A histidine, flanked in its loop by an arginine and an aspartate, is the most distinctive residue of this site on UPF0235 protein EPN97_10845 from Alphaproteobacteria. The binder is a nanobody, and residues are numbered sequentially along each chain shown.

Target sequence: MPFKIHKQGVTVNVRLTPGARHDGIAGVVDAGDGKKALKISVRSPPEDGKANKELLALLAQEWGLPKSAFSLLSGDTNRQKVVLVAGDGQALFAQLAAWSASLD

Starting nanobody: QVKLEESGGGLVQAGGSLRLSCAASGSNLRRYVIGWFRQAPGKEREFVADISWRGGTTYYADSVKGRFTIYRDNYKNTVYLQMNSLKPEDTAVYYCNALDLLTEENYWGQGTQVTVSS

Predicted complex (target, then binder):
């Protein structure tokens, strides 16, 4: 899974494609070394954190969570990113694991 | 693979309306963006509008904003393009397109002719 329980919530591994024709969540892909990531496209360019901001907004909308719960832990300038979703880690993990089944 | 079946084209007077339909079939439609492109004689194929199956986010070419509306019916697995206030410059073959967000491959329908007379 691209999700891990974290002491402050859940982390999400993301492979981001900026500057795409359409935004969207494509599915789960291999990210190397047995790791998984969500492949996500955004329309915004990578400059000035625009793609990162669109990424966080897209995930918040998809999962019905407040944008304030979302932040980047790593990958500010890298397409391979780790997003923190703040909250109850076990509850969030169960929610996101169930949601990811809908990607198939 | 996704399959696309278009319908709804025809001849209409300027100022009139038409609705195009694109019925999609296949597994995992939720990873696709469905949309419309058009090609007028002697011109390159151009983007018109699309909608993500997940989330329902829409985008439009500037030339059609305010006149065309794209929407989906998840029950029928069909995407519609409502075309209002049609102009002669809207005359083209309209193609349904499916973009697979995972593979980035595009799939195309056969096309349906829209002709707007003066």
């Amino acid at each position: 899974m691209p999700f891990k329980i974290h002491k402050q919530g859940v982390t999400v591994n993301v492979r981001l494609t900026p500057g795409a024709r359409h935004d969207g969540i494509a599915g789960v892909v291999d990210a190397g070394d047995g790791k998984k990531a969500l492949k996500i496209s955004v329309r915004s360019p990578p400059e000035d954190g625009k793609a990162n901001k669109e990424l966080l907004a897209l995930l918040a909308q998809e999962w019905g969570l407040p944008k304030s719960a979302f932040s980047l832990l790593s990958g500010d300038t890298n397409r391979q990113k780790v997003v923190l979703v703040a909250g109850d880690g076990q509850a969030l993990f169960a929610q996101l694991a169930a949601w990811s089944a809908s990607l198939d | 693979q996704v399959k696309l079946e278009e319908s709804g084209g025809g001849l209409v007077q300027a100022g009139g309306s038409l609705r195009l339909s694109c019925a999609a079939s296949g597994s995992n439609l939720r990873r696709y963006v469905i949309g419309w492109f058009r090609q007028a004689p002697g011109k390159e194929r151009e983007f018109v509008a699309d909608i993500s199956w997940r989330g329902g986010t829409t985008y439009y070419a500037d030339s059609v904003k305010g006149r065309f509306t794209i929407y989906r019916d998840n029950y029928k697995n069909t995407v519609y393009l409502q075309m209002n206030s049609l102009k002669p410059e809207d005359t083209a073959v309209y193609y349904c397109n499916a973009l697979d967000l995972l593979t980035e491959e595009n799939y195309w329908g056969q096309g349906t002719q829209v002709t707007v007379s003066s």

Nothing here is measured in a lab: all structures and effects are computed predictions.

At the start, the nanobody's CDR2 meets target H22 and D23, while binder F37, D50, N97 and L99 surround target R21. CDR3 also lies against the target's strands, and binder R54 reaches a helix at target E62. Each mutant is built on, and compared with, the best design so far, called the template.

## Mutant 1: N28S+S52T

Binder N28 in CDR1 grazes target L103 and D104, and S52 in CDR2 grazes target H22 and D23. With N28S+S52T, predicted binding deteriorates sharply. No reliable pose emerges, so contacts cannot explain the loss or assign it to either mutation.

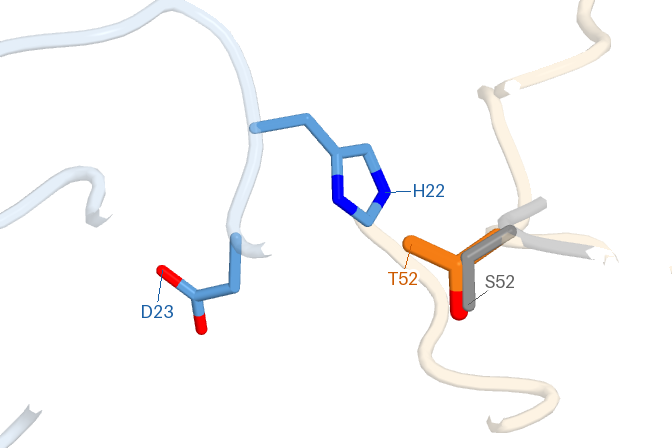
S52T beside target H22 and D23, with the old side chain gray, the new one orange and target residues blue. Only one of the repeated predictions is pictured each time, with dashes for its possible hydrogen bonds; a bond that most other predictions lack is treated as absent in the text.

## Mutant 2: L102M

Binder L102 in CDR3 rests on target A26. In the L102M variant, the predicted bond with the target is stronger than in the template. Methionine keeps that contact and adds target G27 and V29, probably because its longer, flexible chain can follow the nonpolar strand. L102M joins the template.

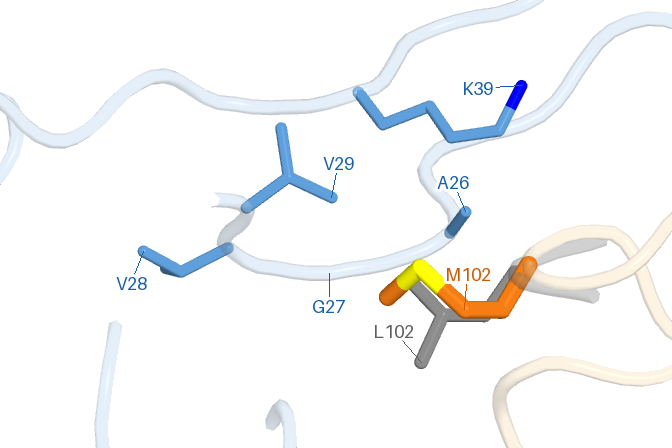
L102M with target A26, G27, V28, V29 and K39.

## Mutant 3: S52G+R54E

In CDR2, S52 skims target H22 and D23, while R54 forms a salt bridge with target E62 and hydrogen bonds with target S102. With S52G+R54E in place, the target is predicted to be engaged worse than by the template.

G52 makes a backbone hydrogen bond to target H22, but binder T57 stops packing there. E54 finds no lasting partner, and binder R30 takes over target E62. Charge repulsion between E54 and that glutamate is plausible, though neither mutation is isolated.

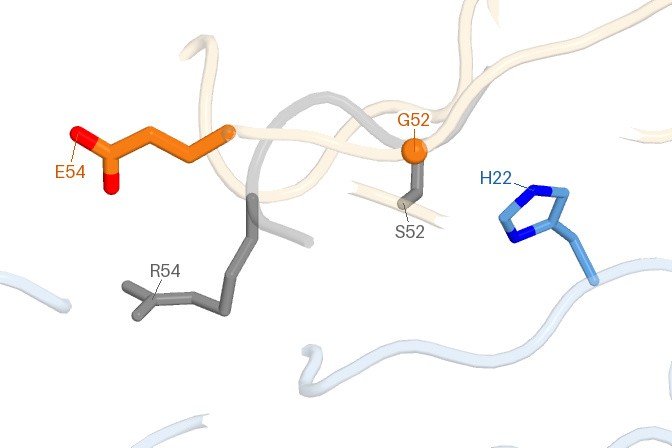
R54E and S52G with target H22, the old binder overlaid on the new pose.

## Mutant 4: D50Y+L101E

Binder D50 in CDR2 pairs with target R21 and leans on H22, while L101 in CDR3 covers target G24 and A26. In this binder, D50Y+L101E greatly reduces predicted binding, leaving no credible pose. Either replacing a salt bridge with a bulky ring or putting charge on a nonpolar patch could be responsible.

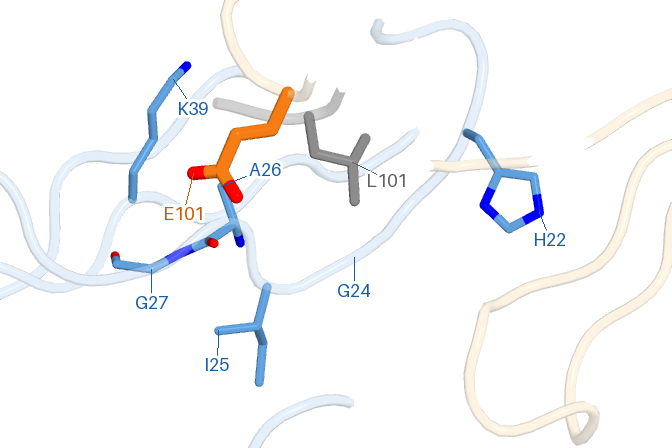
L101E overlaid on the earlier design's pose, with target H22, G24, I25, A26, G27 and K39.

## Mutant 5: S52L+E105K

Binder S52 only brushes target H22 and D23, and E105 in CDR3 has no consistent contact. The takeaway for S52L+E105K is that predicted binding improves.

L52 now packs against target H22, K105 remains free, and binder R54 loses its hydrogen bond to the backbone of target S102. Better cover for the histidine ring is the visible explanation, but the charge reversal may contribute. Both mutations are carried forward.

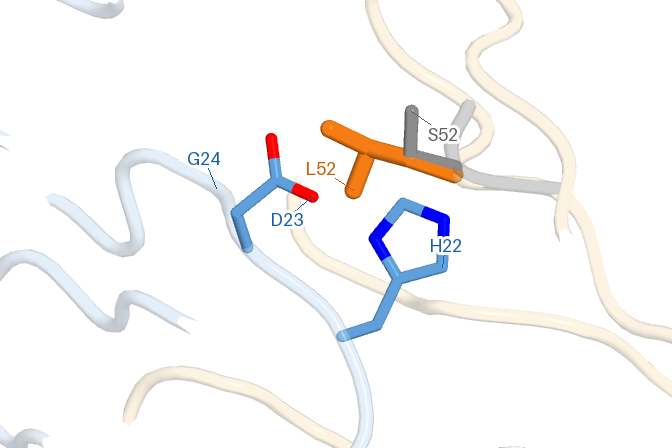
S52L with target H22, D23 and G24.

## Mutant 6: L101M

Binder L101 sits on target G24 and A26. The L101M variant is predicted to bind about as strongly as the template. Methionine covers the same residues, suggesting that either nonpolar chain suits this patch. The template keeps leucine.

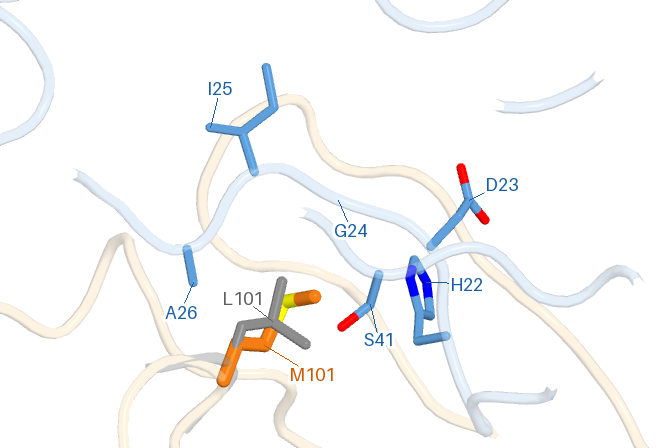
L101M with target H22, D23, G24, I25, A26 and S41.

## Mutant 7: R30K+T57S+L101M

R30 in CDR1 is in marginal contact with target S102. T57 in CDR2 packs against target H22 and makes a backbone hydrogen bond to it, and L101 lies on target G24 and A26. With R30K+T57S+L101M in place, modelled engagement is better than the template's.

K30 hydrogen-bonds to the backbone of target D104. S57 keeps the backbone bond and trades packing for another hydrogen bond to target H22, and binder D50 also gains one to that histidine. M101 keeps leucine's contacts and was neutral alone, so the gain probably involves the new polar contacts. All three mutations enter the template.

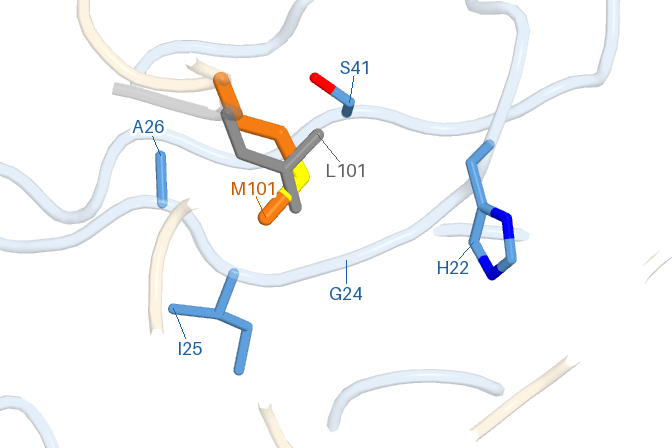
L101M with target H22, G24, I25, A26 and S41.

## Mutant 8: Y59F

Y59 in CDR2 packs against target H22 and R43 and hydrogen-bonds to target D23. Here Y59F cuts predicted binding severely.

Phenylalanine retains only target R43. Binder L52 and S57 lose contacts with target H22, and K30 loses its bond to target D104. The missing hydroxyl apparently helps hold CDR2 against the loop.

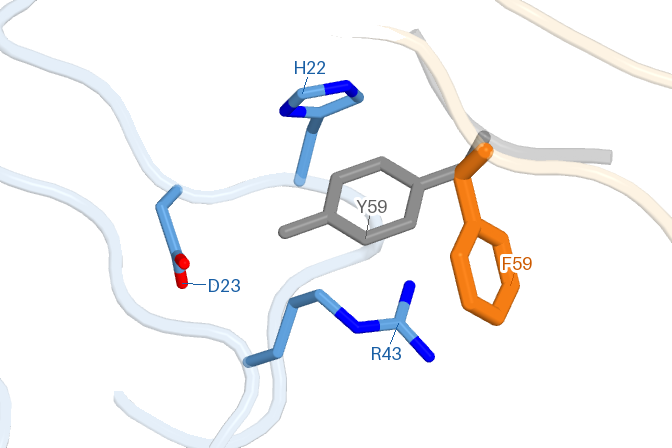
Y59F with target H22, D23 and R43.

## Mutant 9: D50N+L52A

Binder D50 forms a salt bridge with target R21 and both touches and hydrogen-bonds to target H22, which L52 also covers. For D50N+L52A, predicted binding deteriorates steeply.

N50 keeps only the packing, and A52 merely grazes target D23. Binder K30, R54 and E104 lose hydrogen bonds too. Removing the charge and shrinking the histidine's cover could both matter.

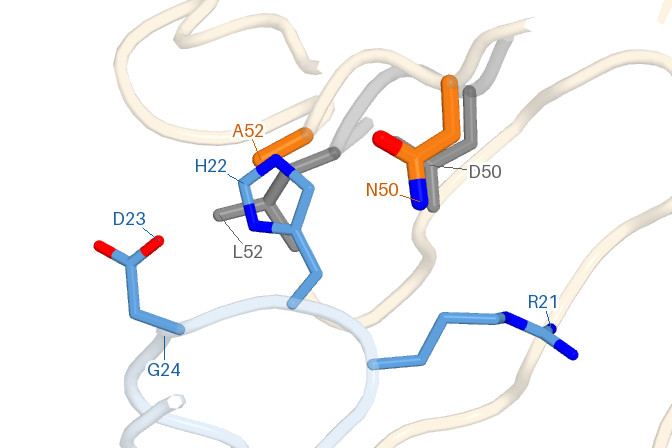
D50N and L52A with target R21, H22, D23 and G24.

## Mutant 10: D50R

The same aspartate, bridging target R21 and H22, now changes alone. In the D50R variant, the predicted bond is far weaker than in the template. No dependable pose is found, as might be expected when a long, positive side chain faces the target's arginine.

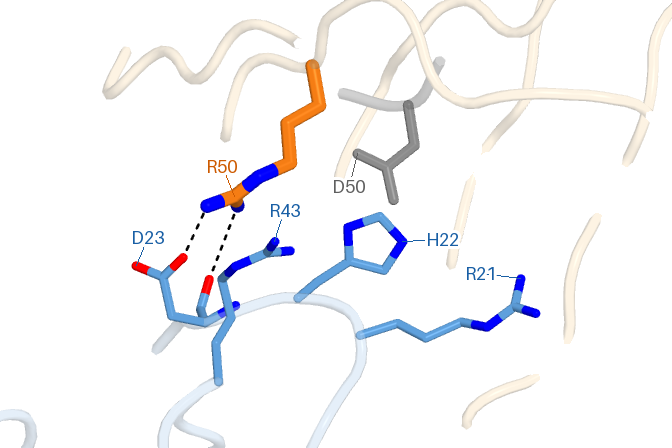
D50R with target R21, H22, D23 and R43.

## Mutant 11: G55T

G55 in CDR2 has no regular contact with the target. With G55T in place, the target is predicted to be engaged better than by the template.

Threonine just reaches target E62. Binder R54 gains packing on target L103 but loses its hydrogen bond to target S102, and binder R31 stops packing on target A26. These exchanges do not clearly explain the gain, which may reflect a reshaped or stiffer loop. G55T is kept.

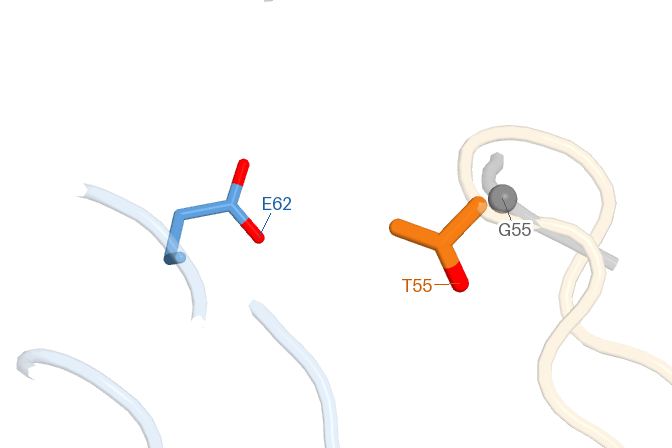
G55T with target E62.

## Mutant 12: D50E+L99F

Binder D50 holds target R21 and H22, and L99 in CDR3 lies against target R21. Together, D50E+L99F reduces predicted binding heavily.

E50 preserves the salt bridge but loses target H22, which binder F99 and M101 now touch. Binder L52 and S57 lose contacts with that histidine, and framework F47 leaves target R21. The salt bridge alone seems insufficient, and either larger side chain could be displacing the loop.

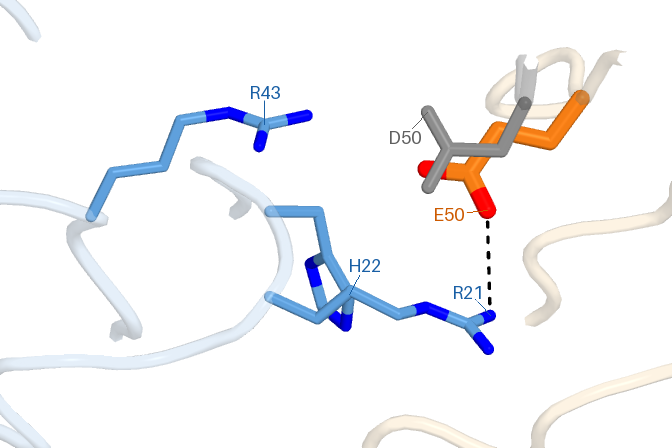
D50E with target R21, H22 and R43.

## Mutant 13: R31F

R31 in CDR1 lightly touches target A26. The takeaway for R31F is that predicted binding deteriorates.

The ring packs against target A26, G27 and L103, and binder K30 gains packing and a hydrogen bond at target L103. The contacts do not explain the loss: a fuller interface need not be a better one.

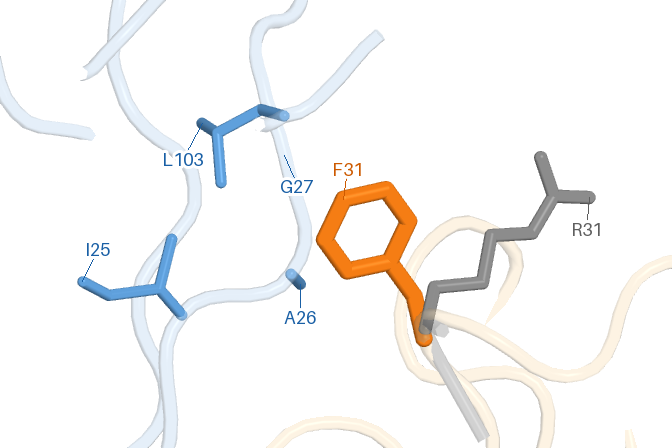
R31F with target I25, A26, G27 and L103.

## Mutant 14: N28Y

Binder N28 now hydrogen-bonds to target D104. The N28Y variant is predicted to bind about as strongly as the template. Tyrosine makes no stable contact, while binder R31 settles on target A26. The bond to the target's last residue appears dispensable, and the template is unchanged.

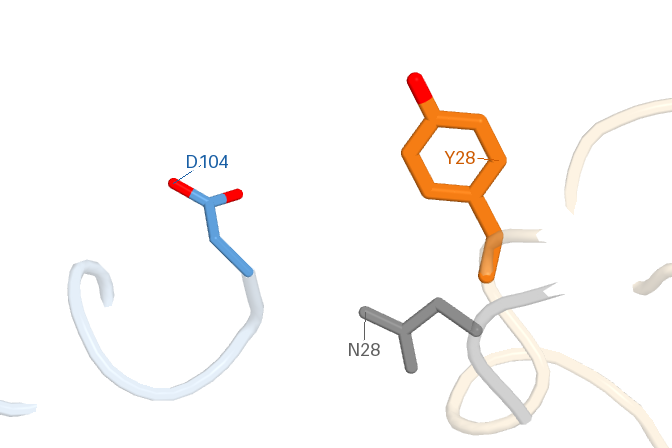
N28Y with target D104.

## Mutant 15: Y59F

This mutation returns on the template carrying T55, where binder Y59 touches target H22, D23 and R43 and hydrogen-bonds to D23. With Y59F in place, modelled engagement is worse than the template's.

Again only target R43 stays on the ring, and binder L52 and S57 lose contacts with target H22. Binder E104 also loses its bond to target T17. The drop is less severe this time, but the repeat supports a role for the hydroxyl.

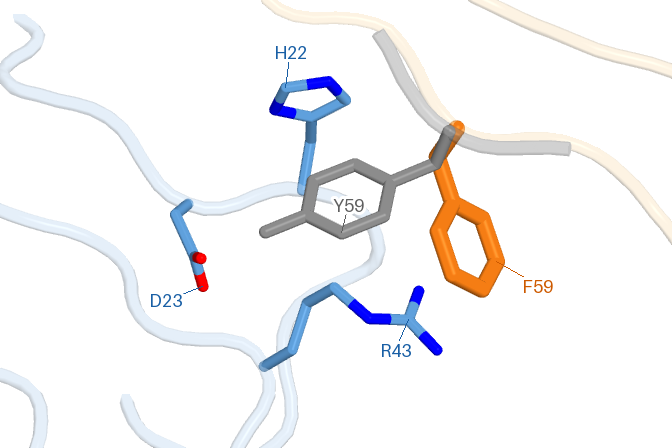
Y59F with target H22, D23 and R43.

## Mutant 16: T58N

T58 in CDR2 lies at the fringe of target H22. In this binder, T58N leaves predicted binding essentially unaltered. Asparagine is equally peripheral, which probably explains the tolerance, although binder D50 stops packing on the histidine. Threonine stays.

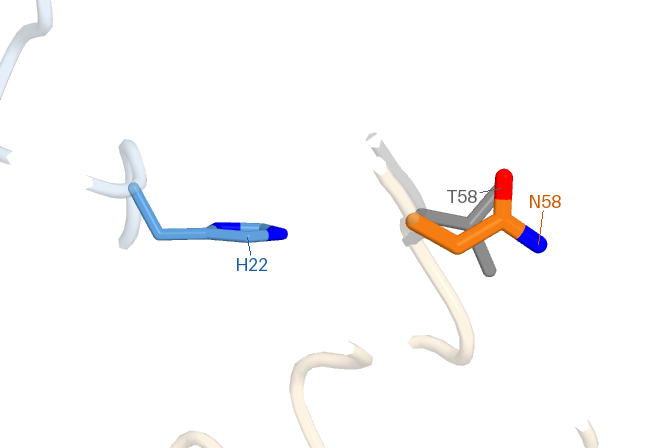
T58N with target H22.

## Mutant 17: R54I

Binder R54 forms a salt bridge with target E62 and rests against target L103. For R54I, predicted binding deteriorates drastically.

Isoleucine holds no contact, and binder K30, F47 and S57 lose interactions with target S102, R21 and H22, respectively. As with the earlier glutamate, the position loses its hold on the helices, suggesting that it needs arginine's reach and positive charge.

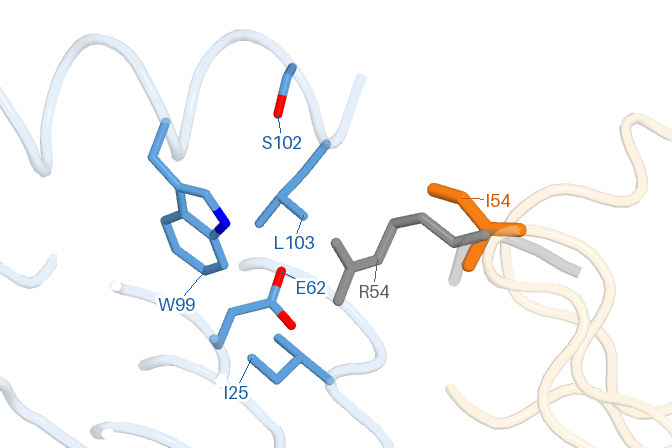
R54I with target I25, E62, W99, S102 and L103.

## Mutant 18: E104D

E104 in CDR3 hydrogen-bonds to target T17 and both packs and forms a salt bridge with target K39. In the E104D variant, the predicted bond is about as strong as in the template.

Aspartate keeps only the salt bridge, while binder M101 adds a backbone hydrogen bond to target K39. Either acid seems adequate, and the template retains glutamate.

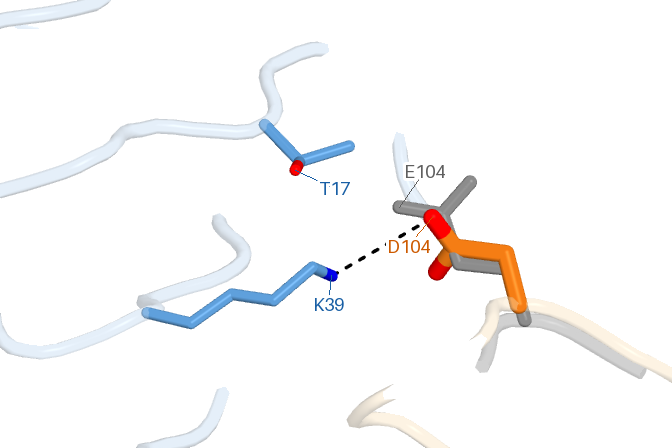
E104D with target T17 and K39.

## Mutant 19: N28S

Binder N28 donates a hydrogen bond to target D104. With N28S in place, the target is predicted to be engaged about as well as by the template, so asparagine stays.

Serine, like tyrosine, loses the contact at no evident cost. This points toward S52T as the problem in the first mutant, although the template has since changed.

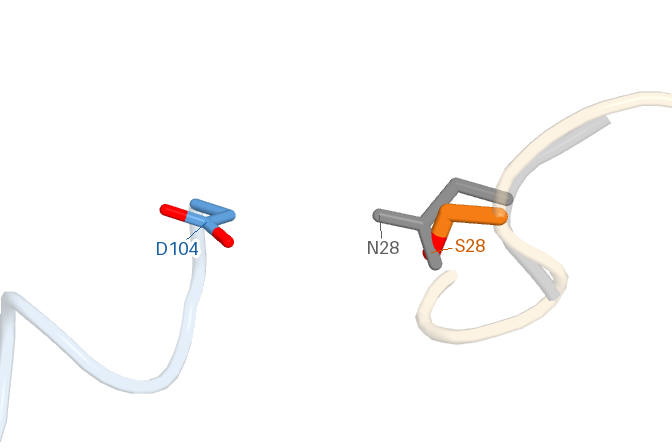
N28S with target D104.

## What the target wants

The best design is mutant 11, carrying R30K+S52L+G55T+T57S+L101M+L102M+E105K. Its modelled interface is confident, and it is predicted to bind far better than the starting nanobody.

Final nanobody: QVKLEESGGGLVQAGGSLRLSCAASGSNLKRYVIGWFRQAPGKEREFVADILWRTGSTYYADSVKGRFTIYRDNYKNTVYLQMNSLKPEDTAVYYCNALDMMTEKNYWGQGTQVTVSS

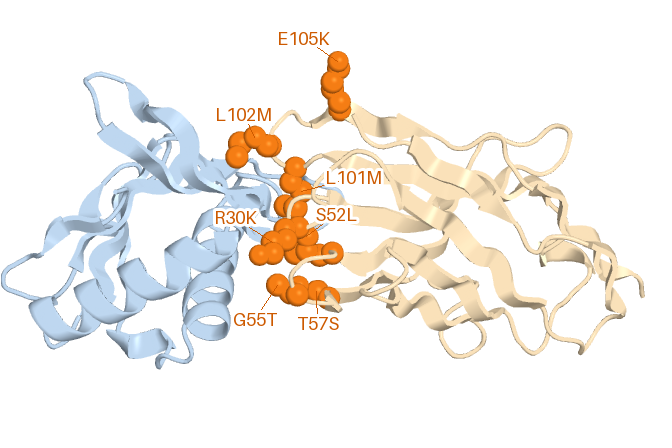
The final complex, with the target pale blue, the binder pale orange and side chains that differ from the start as orange spheres.

Above all, the predictions favor a close fit around target R21, H22 and D23. Binder D50 supplies a short acid that reaches both the arginine and the histidine, and Y59 supplies a hydroxyl for the aspartate. Leucine at 52 and serine at 57 appear to suit the histidine, though both arrived with other mutations. Binder V33, F37, F47, N97 and L99 complete this enclosure, but none is tested alone.

On the helical side, the predictions favor binder R54 against target E62, with threonine beside it at 55. Along the strands, they favor nonpolar CDR3 side chains: leucine or methionine at 101 for target G24 and A26, and methionine at 102 to reach target V29. Either acid at binder 104 serves target K39, and binder positions 28 and 58 tolerate the substitutions tried.

They argue against removing the hydroxyl of Y59, replacing R54 or placing phenylalanine at 31. Every mutant that alters D50 fares far worse, whether the change comes alone or in a pair, so that aspartate is best left in place.